Side-chain choices for a minibinder against a GP-PDE domain-containing protein

This site on a GP-PDE domain-containing protein mixes aromatic rings with polar and charged groups. A binder has to cover the greasy surfaces without leaving their polar neighbours cut off from both water and a hydrogen-bond partner. Here a three-helix minibinder of 70 residues faces that problem. Every structure and binding outcome below is computed rather than measured.

Target sequence: MRIISHRGNIRGRVPGRENAPSYIDCAIGNGYDVEIDVWLVDGEYWLGHDKPQYKVTWNWIFHRQFNLWLHCKNVEAAKSLSVFQSFCHTGDPYSYTSHGKVWLHDLEQTFDDKTIIPLLDWELVDSFKTHIKNEIPLGICTDYPYMLND

Starting binder: MPSRADRVSEEAWDAVVGDGRDPDAAEAIRLLLGAHQREMDRTGGRPSAEDLDRYLDAVERILDEAARRR

The predicted pose of the binder on its target:
Amino acid sequence: MRIISHRGNIRGRVPGRENAPSYIDCAIGNGYDVEIDVWLVDGEYWLGHDKPQYKVTWNWIFHRQFNLWLHCKNVEAAKSLSVFQSFCHTGDPYSYTSHGKVWLHDLEQTFDDKTIIPLLDWELVDSFKTHIKNEIPLGICTDYPYMLND
Amino acid sequence: MPSRADRVSEEAWDAVVGDGRDPDAAEAIRLLLGAHQREMDRTGGRPSAEDLDRYLDAVERILDEAARRR
């Protein structure tokens, strides 16, 4: 099962550090994948949820491609990064990634072994651990990835 | 650890993958990444340095071959 840090968070939300490159590198160094919010604006790549915040290079993304789930925030990023594991979302209950995985946005939907489930809150992760034996998704994206360590 | 991704530059990538210039090479790279992703899915998504090396060697070969065809 893939364990995916939401925006670099490990032990809960740290809003001032979310999507920061050094924060993401820390989460990867702890053995997690990371979901990041990415923009391509005027030929430059940026990280940030609501707007471009932290400038990064193409090389920064390329060197980390095995550990990144790229939430593309504009069409330019989605087109440019489609070779990598990437997806878009604007309101549907799920998205397909560029590699044929399902990213759920509505927890009422069914899931399978190709599905990433965002369980952002601590209580959701704790409840999921009780039921993990019945059905195992491809992975979990959370602000609390440390709870899923073996 | 020294980065081996320096063997693949943004310029070399853009010359082949950019703006759909070589869609067969871009698809070949996407399939290689997908194969590594399937192995990582089995192991919990913790890539080895060896897995990265194999991927980069293959990407470099695809980019070099595509560049020679131009």
């Amino acid at each position: 099962m893939r364990i995916i840090s939401h925006r670099g968070n490990i032990r809960g939300r740290v809003p001032g550090r979310e999507n920061a490159p050094s924060y993401i590198d820390c989460a990867i160094g702890n053995g997690y994948d990371v979901e990041i919010d990415v923009w391509l604006v005027d030929g430059e790549y940026w990280l940030g949820h609501d707007k471009p915040q932290y400038k990064v290079t193409w090389n920064w993304i390329f060197h980390r491609q095995f550990n990144l789930w790229l939430h593309c925030k504009n069409v330019e990023a989605a087109k440019s990064l489609s070779v990598f594991q990437s997806f878009c979302h604007t309101g549907d209950p799920y998205s397909y990634t560029s590699h044929g995985k399902v990213w759920l946005h509505d927890l009422e939907q069914t899931f399978d072994d190709k599905t990433i489930i965002p369980l952002l809150d601590w209580e959701l992760v704790d409840s999921f651990k009780t039921h993990i034996k019945n059905e195992i998704p491809l992975g979990i994206c959370t602000d609390y990835p440390y709870m899923l360590n073996d | 650890m020294p980065s081996r991704a320096d063997r693949v530059s943004e310029e070399a990538w853009d010359a082949v993958v950019g703006d759909g210039r070589d869609p067969d090479a871009a698809e070949a790279i996407r399939l290689l990444l997908g194969a590594h992703q399937r192995e990582m899915d089995r192991t919990g998504g913790r890539p080895s340095a060896e897995d990265l090396d194999r991927y980069l060697d293959a990407v470099e070969r695809i980019l070099d071959e595509a560049a020679r065809r131009r």

All mutations are in the binder. Each design is made from and compared with the current lead, initially the starting binder, and its mutations carry forward only if it takes the lead.

What does W13->I do in helix 1, where tryptophan lies against target W58, F62, V83 and F84?

Prediction: The mutation is expected to hurt badly. No reliable binding pose emerges, perhaps because isoleucine, branched next to the backbone, fits poorly where the broad ring sat.

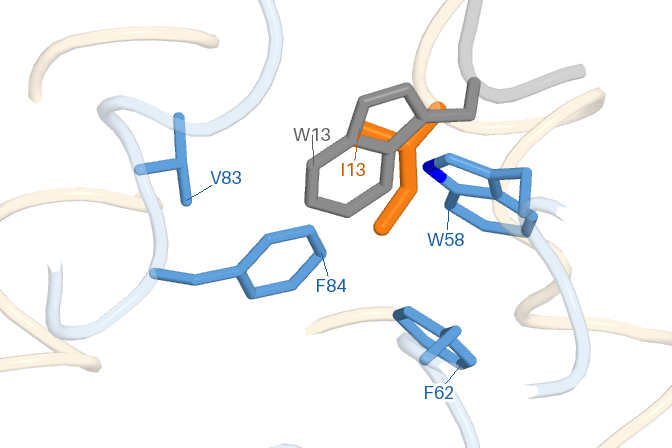
W13->I is overlaid on the earlier pose, with the old side chain gray, the new one orange and target W58, F62, V83 and F84 blue. Throughout, dashed lines are the polar contacts of just the one model drawn; a bond that most other predictions lack is treated as absent in the text.

How does A5->Q fare, replacing a helix 1 alanine that touches target F62 and H63?

Prediction: The design ranks better and becomes the current lead. Glutamine keeps both contacts and adds a hydrogen bond to the target H63 backbone, which a methyl group cannot make and which may explain the gain.

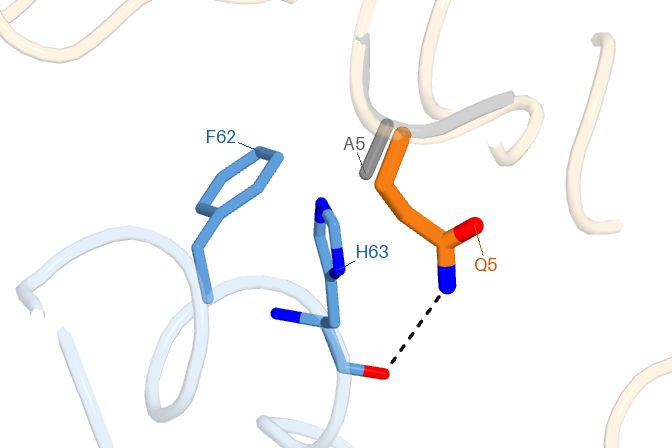
A5->Q is shown with target F62 and H63.

What follows from Q37->D in helix 2, where glutamine hydrogen-bonds to target Q85 and, through its own backbone, to target R2?

Prediction: Predicted binding is sharply reduced. Aspartate forms a salt bridge with target K101 and a hydrogen bond with target H99, but the old bonds disappear, as do those from binder Q5 and D6 to target H63. The new pairings may not repay the cost of stripping water from a charge.

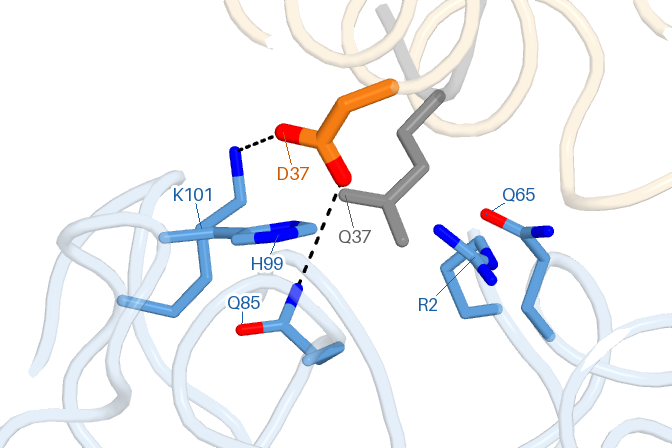
Q37->D appears among target R2, Q65, Q85, H99 and K101.

What about A26->G, at a helix 2 alanine that only grazes target V83?

Prediction: This design ranks far worse. Glycine makes no lasting target contact, and the binder adopts a different pose. Lost contact explains little here, but glycine's flexibility could destabilize the helix.

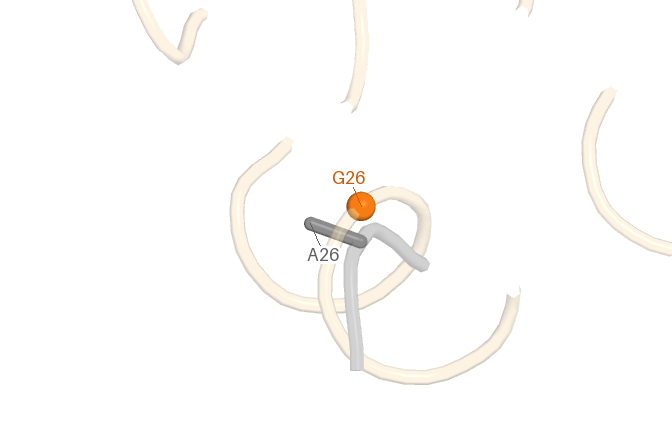
A26->G is shown with the old binder overlaid on the new pose.

How does S9->Y affect helix 1, where serine just brushes target W58?

Prediction: It is predicted to be very damaging. Tyrosine contacts target N59, F62 and H63 and hydrogen-bonds to the histidine, while binder Q5 loses its hold on target F62 and H63. The large ring seems to displace a useful neighbour.

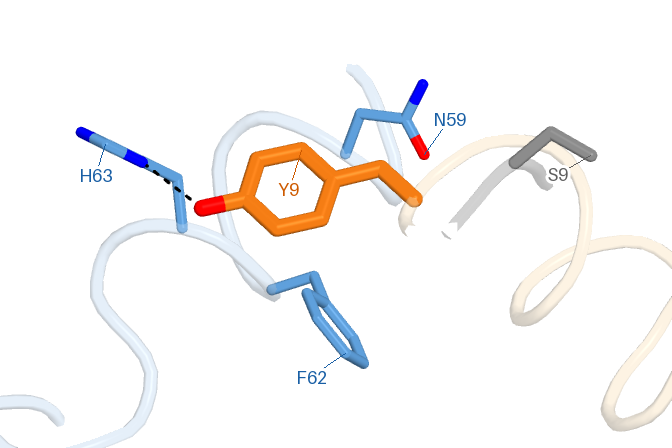
S9->Y is shown beside target N59, F62 and H63.

What happens when L32->I, H36->L and Q37->S come together in helix 2? Binder L32 has no persistent target contact, H36 rests on target F66, and Q37 hydrogen-bonds to target R2 and Q85.

Prediction: The combination is predicted to bind much more weakly. There is no dependable pose to interpret, and no single mutation can be blamed.

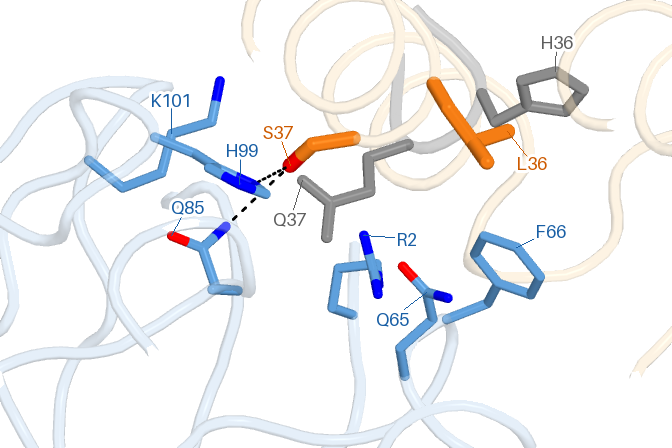
Q37->S and H36->L appear with target R2, Q65, F66, Q85, H99 and K101.

What is the effect of L33->I in helix 2, where leucine meets target Q65, F66, F84 and H99?

Prediction: Predicted binding is improved, and this design becomes the current lead. Isoleucine sits against target V83, F84 and H99, while binder V8, V17 and Q37 gain contact with target W58, V83 and F66, respectively. Better nonpolar fit plausibly outweighs the hydrogen bonds lost at target H63.

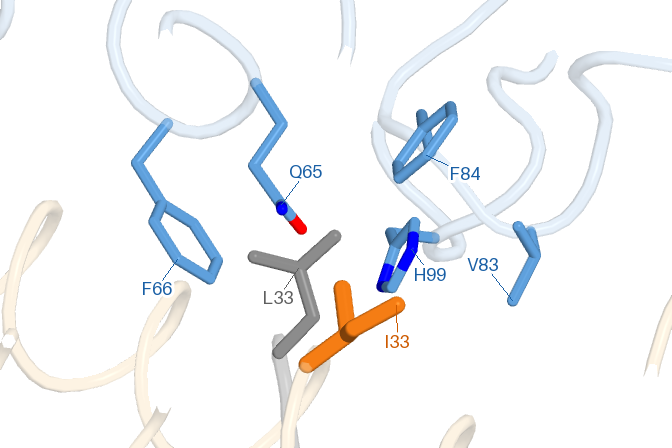
L33->I is shown with target Q65, F66, V83, F84 and H99.

How does H36->L fare alone, replacing the helix 2 histidine that rests on target F66?

Prediction: It is predicted to be tolerated, leaving the lead in place. Leucine covers the same ring, suggesting that this contact depends more on packing than on histidine's polar atoms.

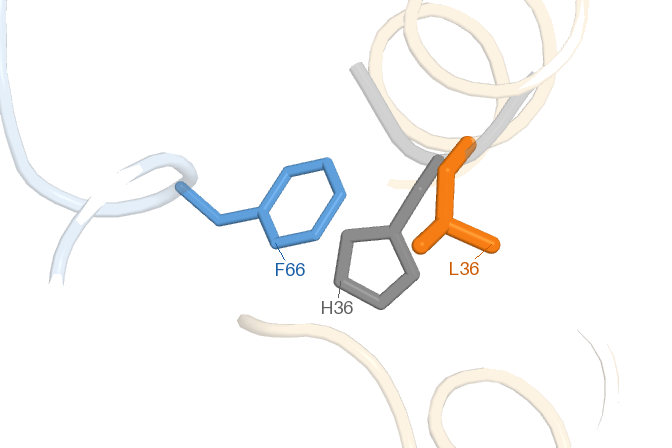
H36->L is shown next to target F66.

What comes of combining Q5->Y, E10->V and L52->F? In helix 1, Q5 contacts target H63 and E10 touches target W58, while L52 in helix 3 meets target F66.

Prediction: Predicted binding is essentially unchanged. Tyrosine touches target F62 and H63 and hydrogen-bonds to the F62 backbone, valine has no stable partner, and phenylalanine stays on target F66. The pose shifts, and gains and losses may cancel.

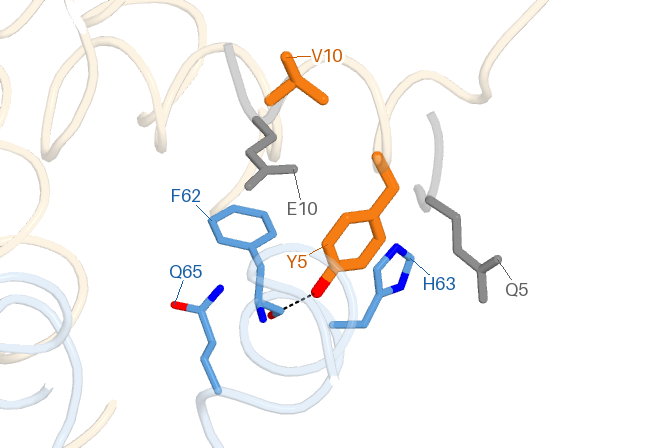
Q5->Y and E10->V appear with target F62, H63 and Q65, the old binder overlaid on the new pose.

What does I33->W do in helix 2, where isoleucine nestles against target V83, F84 and H99?

Prediction: The design ranks far worse. No trustworthy pose is found, probably because a space that accepts leucine or isoleucine cannot hold tryptophan's double ring.

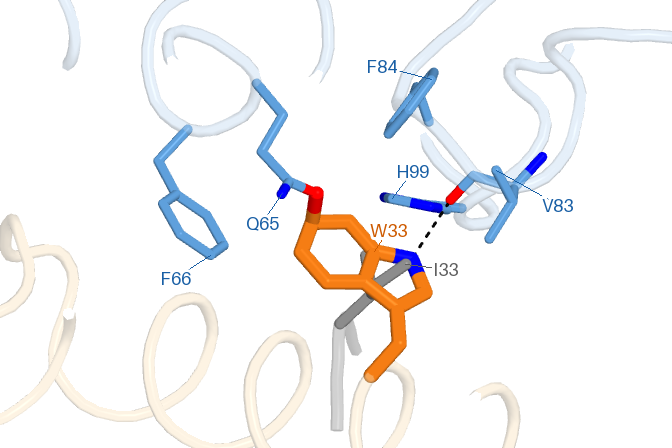
I33->W is shown among target Q65, F66, V83, F84 and H99.

What about V8->I, at a helix 1 valine touching target W58 and F62?

Prediction: The mutation is expected to neither help nor hurt. Isoleucine retains only the target F62 contact, and its extra carbon apparently brings no net benefit.

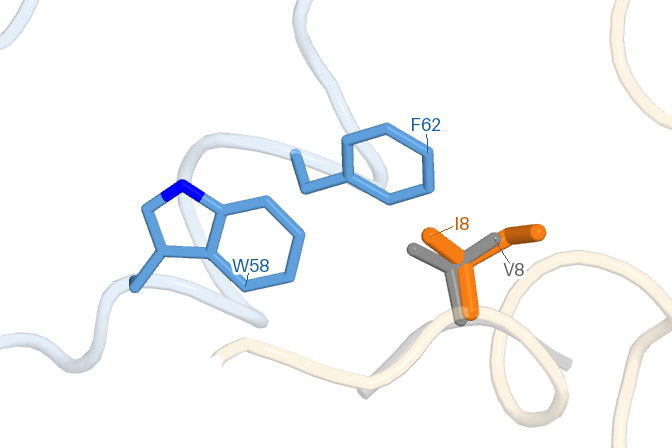
V8->I appears beside target W58 and F62.

How do W13->L, H36->R and Q37->S act together? In helix 1, W13 spans target W58, F62, V83 and F84, while H36 and Q37 in helix 2 both touch target F66.

Prediction: The design ranks about level with the current lead. In a shifted pose, leucine contacts only target W58, arginine lies on target F66, and serine skims target R2, Q85 and H99. New hydrogen bonds from binder D6 to target N59 and H63 may offset the lost packing.

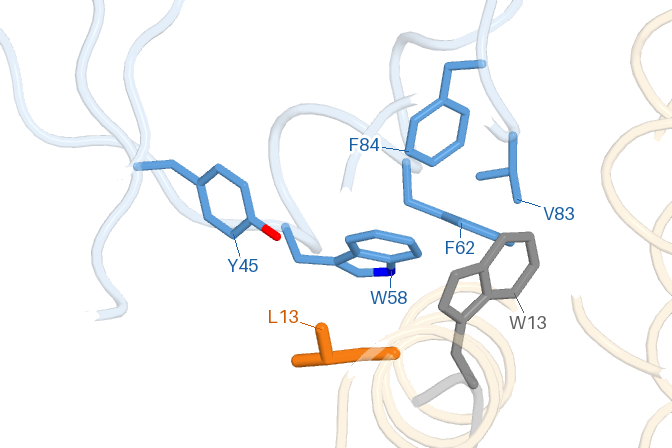
W13->L is shown with target Y45, W58, F62, V83 and F84.

What follows from R4->L, Q5->F and L52->K? The backbones of R4 and Q5 in helix 1 hydrogen-bond to target H63, and L52 in helix 3 leans on target F66.

Prediction: Predicted binding is greatly reduced, and no credible pose remains. Placing lysine's charge beside target F66 could be costly, but its effect cannot be separated from the other two mutations.

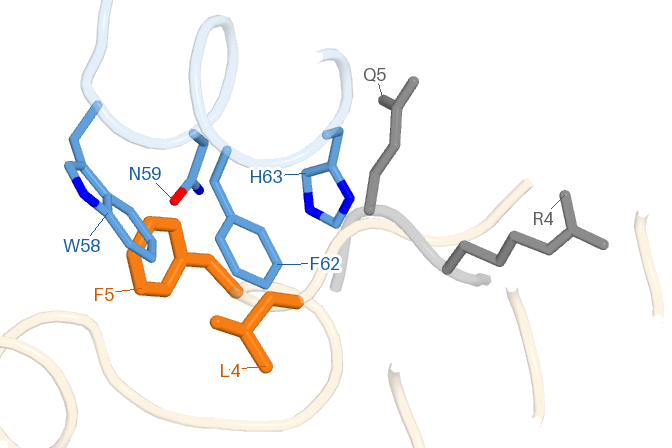
Q5->F and R4->L are overlaid on the earlier pose near target W58, N59, F62 and H63.

What happens with Q37->Y, G44->L and G45->I? In helix 2, Q37 touches target F66. In the following loop, G44 lightly contacts target M1 and R2, and G45 grazes target R2 and N67.

Prediction: The combination is predicted to be advantageous and becomes the current lead. The pose shifts, with tyrosine lying against target F66, F84, Q85 and H99 and hydrogen-bonding to the backbones of target Q65 and Q85. Leucine settles against target M1 and R2, while isoleucine finds no lasting partner. A ring tipped with a hydroxyl plausibly suits this mixed surface, although the credit belongs to the set.

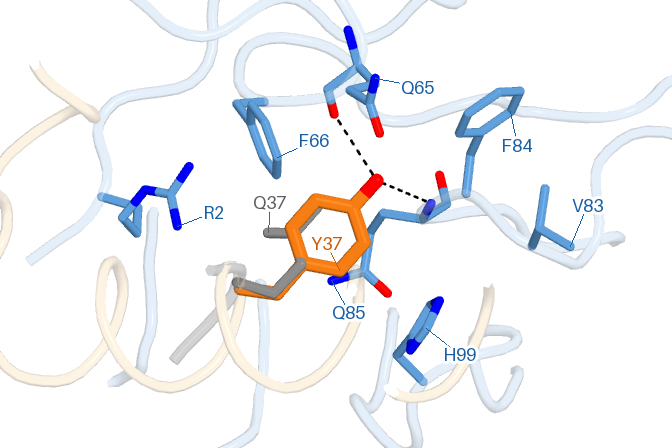
Q37->Y is shown among target R2, Q65, F66, V83, F84, Q85 and H99.

How does R30->Q fare in helix 2, where arginine touches target V83 and hydrogen-bonds to the target S98 backbone?

Prediction: It is predicted to be tolerated, with no change of lead. Glutamine preserves both interactions, touches target H99 and bonds to the target S82 backbone. The positive charge therefore seems dispensable.

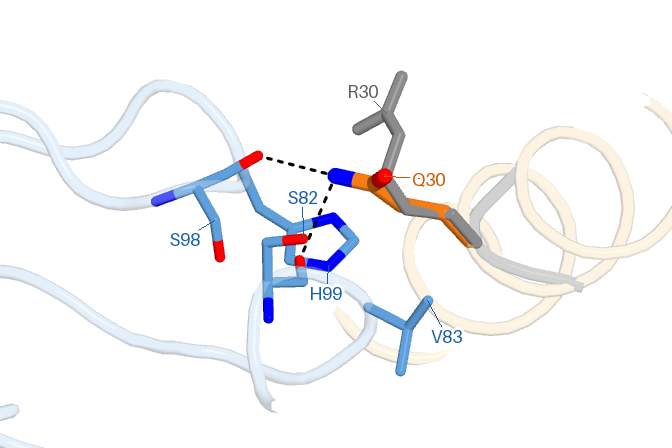
R30->Q appears with target S82, V83, S98 and H99.

What is the effect of E10->D, at a helix 1 glutamate that now has no consistent target contact?

Prediction: The design is predicted to bind far more weakly. Aspartate hydrogen-bonds to target T57, and helix 1 changes partners, with binder Q5 and D6 losing their bonds to target H63. That rearrangement, or aspartate's low preference for helices, may be responsible.

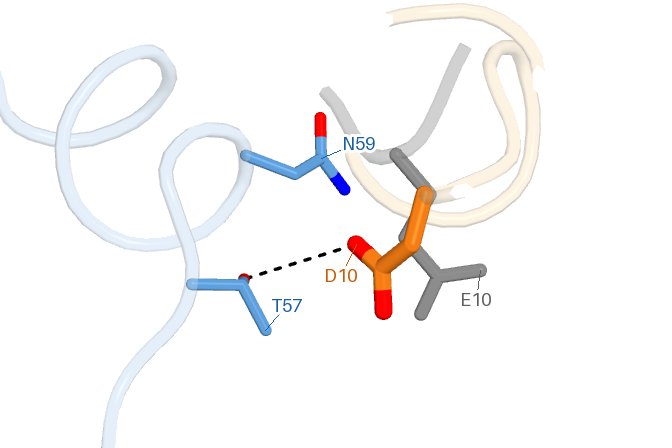
E10->D is shown near target T57 and N59, with the old binder overlaid on the new pose.

What does W13->F do in helix 1, where tryptophan now touches only target W58?

Prediction: Predicted binding is about unchanged. Phenylalanine keeps that contact and binder A12 joins it, so a smaller ring appears sufficient in this pose.

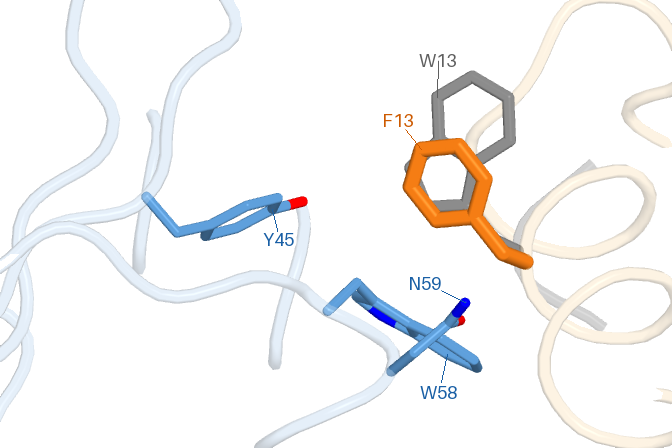
W13->F is shown beside target Y45, W58 and N59.

What about R30->V, replacing the helix 2 arginine that reaches target V83 and the target S98 backbone?

Prediction: The mutation is expected to hurt severely. Valine still touches target V83 but loses the hydrogen bond, and binder I33 parts from target F84. Since glutamine is tolerated, the likely requirement is a side chain with reach and a polar tip.

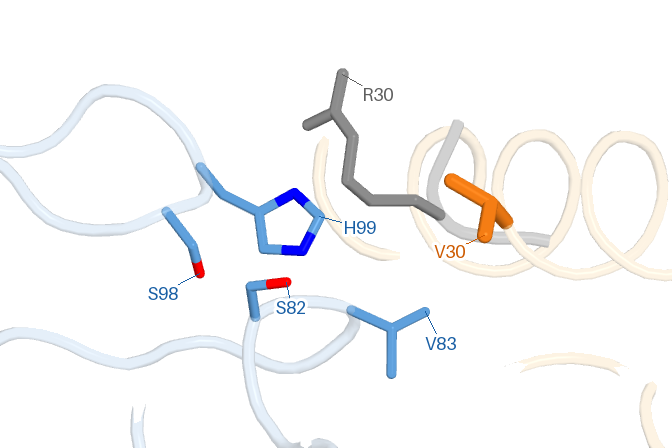
R30->V appears with target S82, V83, S98 and H99.

The best design overall carries A5->Q, L33->I, Q37->Y, G44->L and G45->I. It ranks far better than the start, and its interface is predicted with confidence.

Final binder: MPSRQDRVSEEAWDAVVGDGRDPDAAEAIRLLIGAHYREMDRTLIRPSAEDLDRYLDAVERILDEAARRR

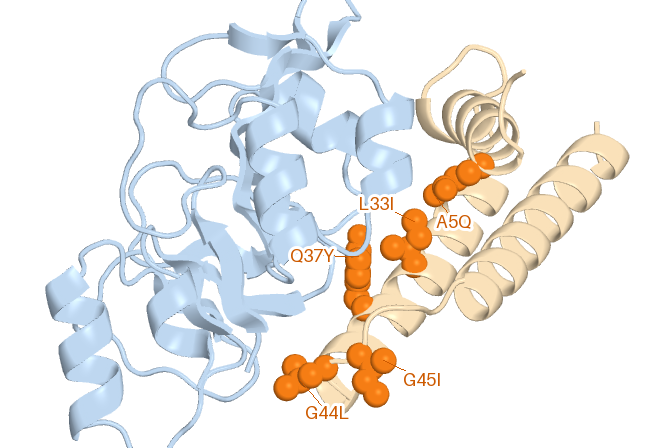
The final complex shows the target in pale blue and the binder in pale orange, with side chains that differ from the start as orange spheres.

The predictions favor a binder that covers the target's nonpolar surfaces and hydrogen-bonds along their edges. In helix 2, that means isoleucine at 33 against target V83 and F84, a long hydrogen-bond donor at 30 for the target S98 backbone, and histidine or leucine at 36 on target F66. Tyrosine at 37 is favored as part of a set with leucine at 44 and isoleucine at 45. In helix 1, the predictions favor glutamine at 5 beside target H63, serine over tyrosine at 9, and tryptophan or phenylalanine at 13 on target W58, with leucine tolerated there in one combination. Binder M40, P47 and Y55 also surround target F66, and binder D41 and R46 form salt bridges with target K101 and D33, though none of these positions is varied.

The predictions argue against tryptophan at binder position 33, isoleucine at 13, valine at 30, glycine at 26, and aspartate at 10 or 37. They also suggest judging each new contact by what it costs the rest of the interface.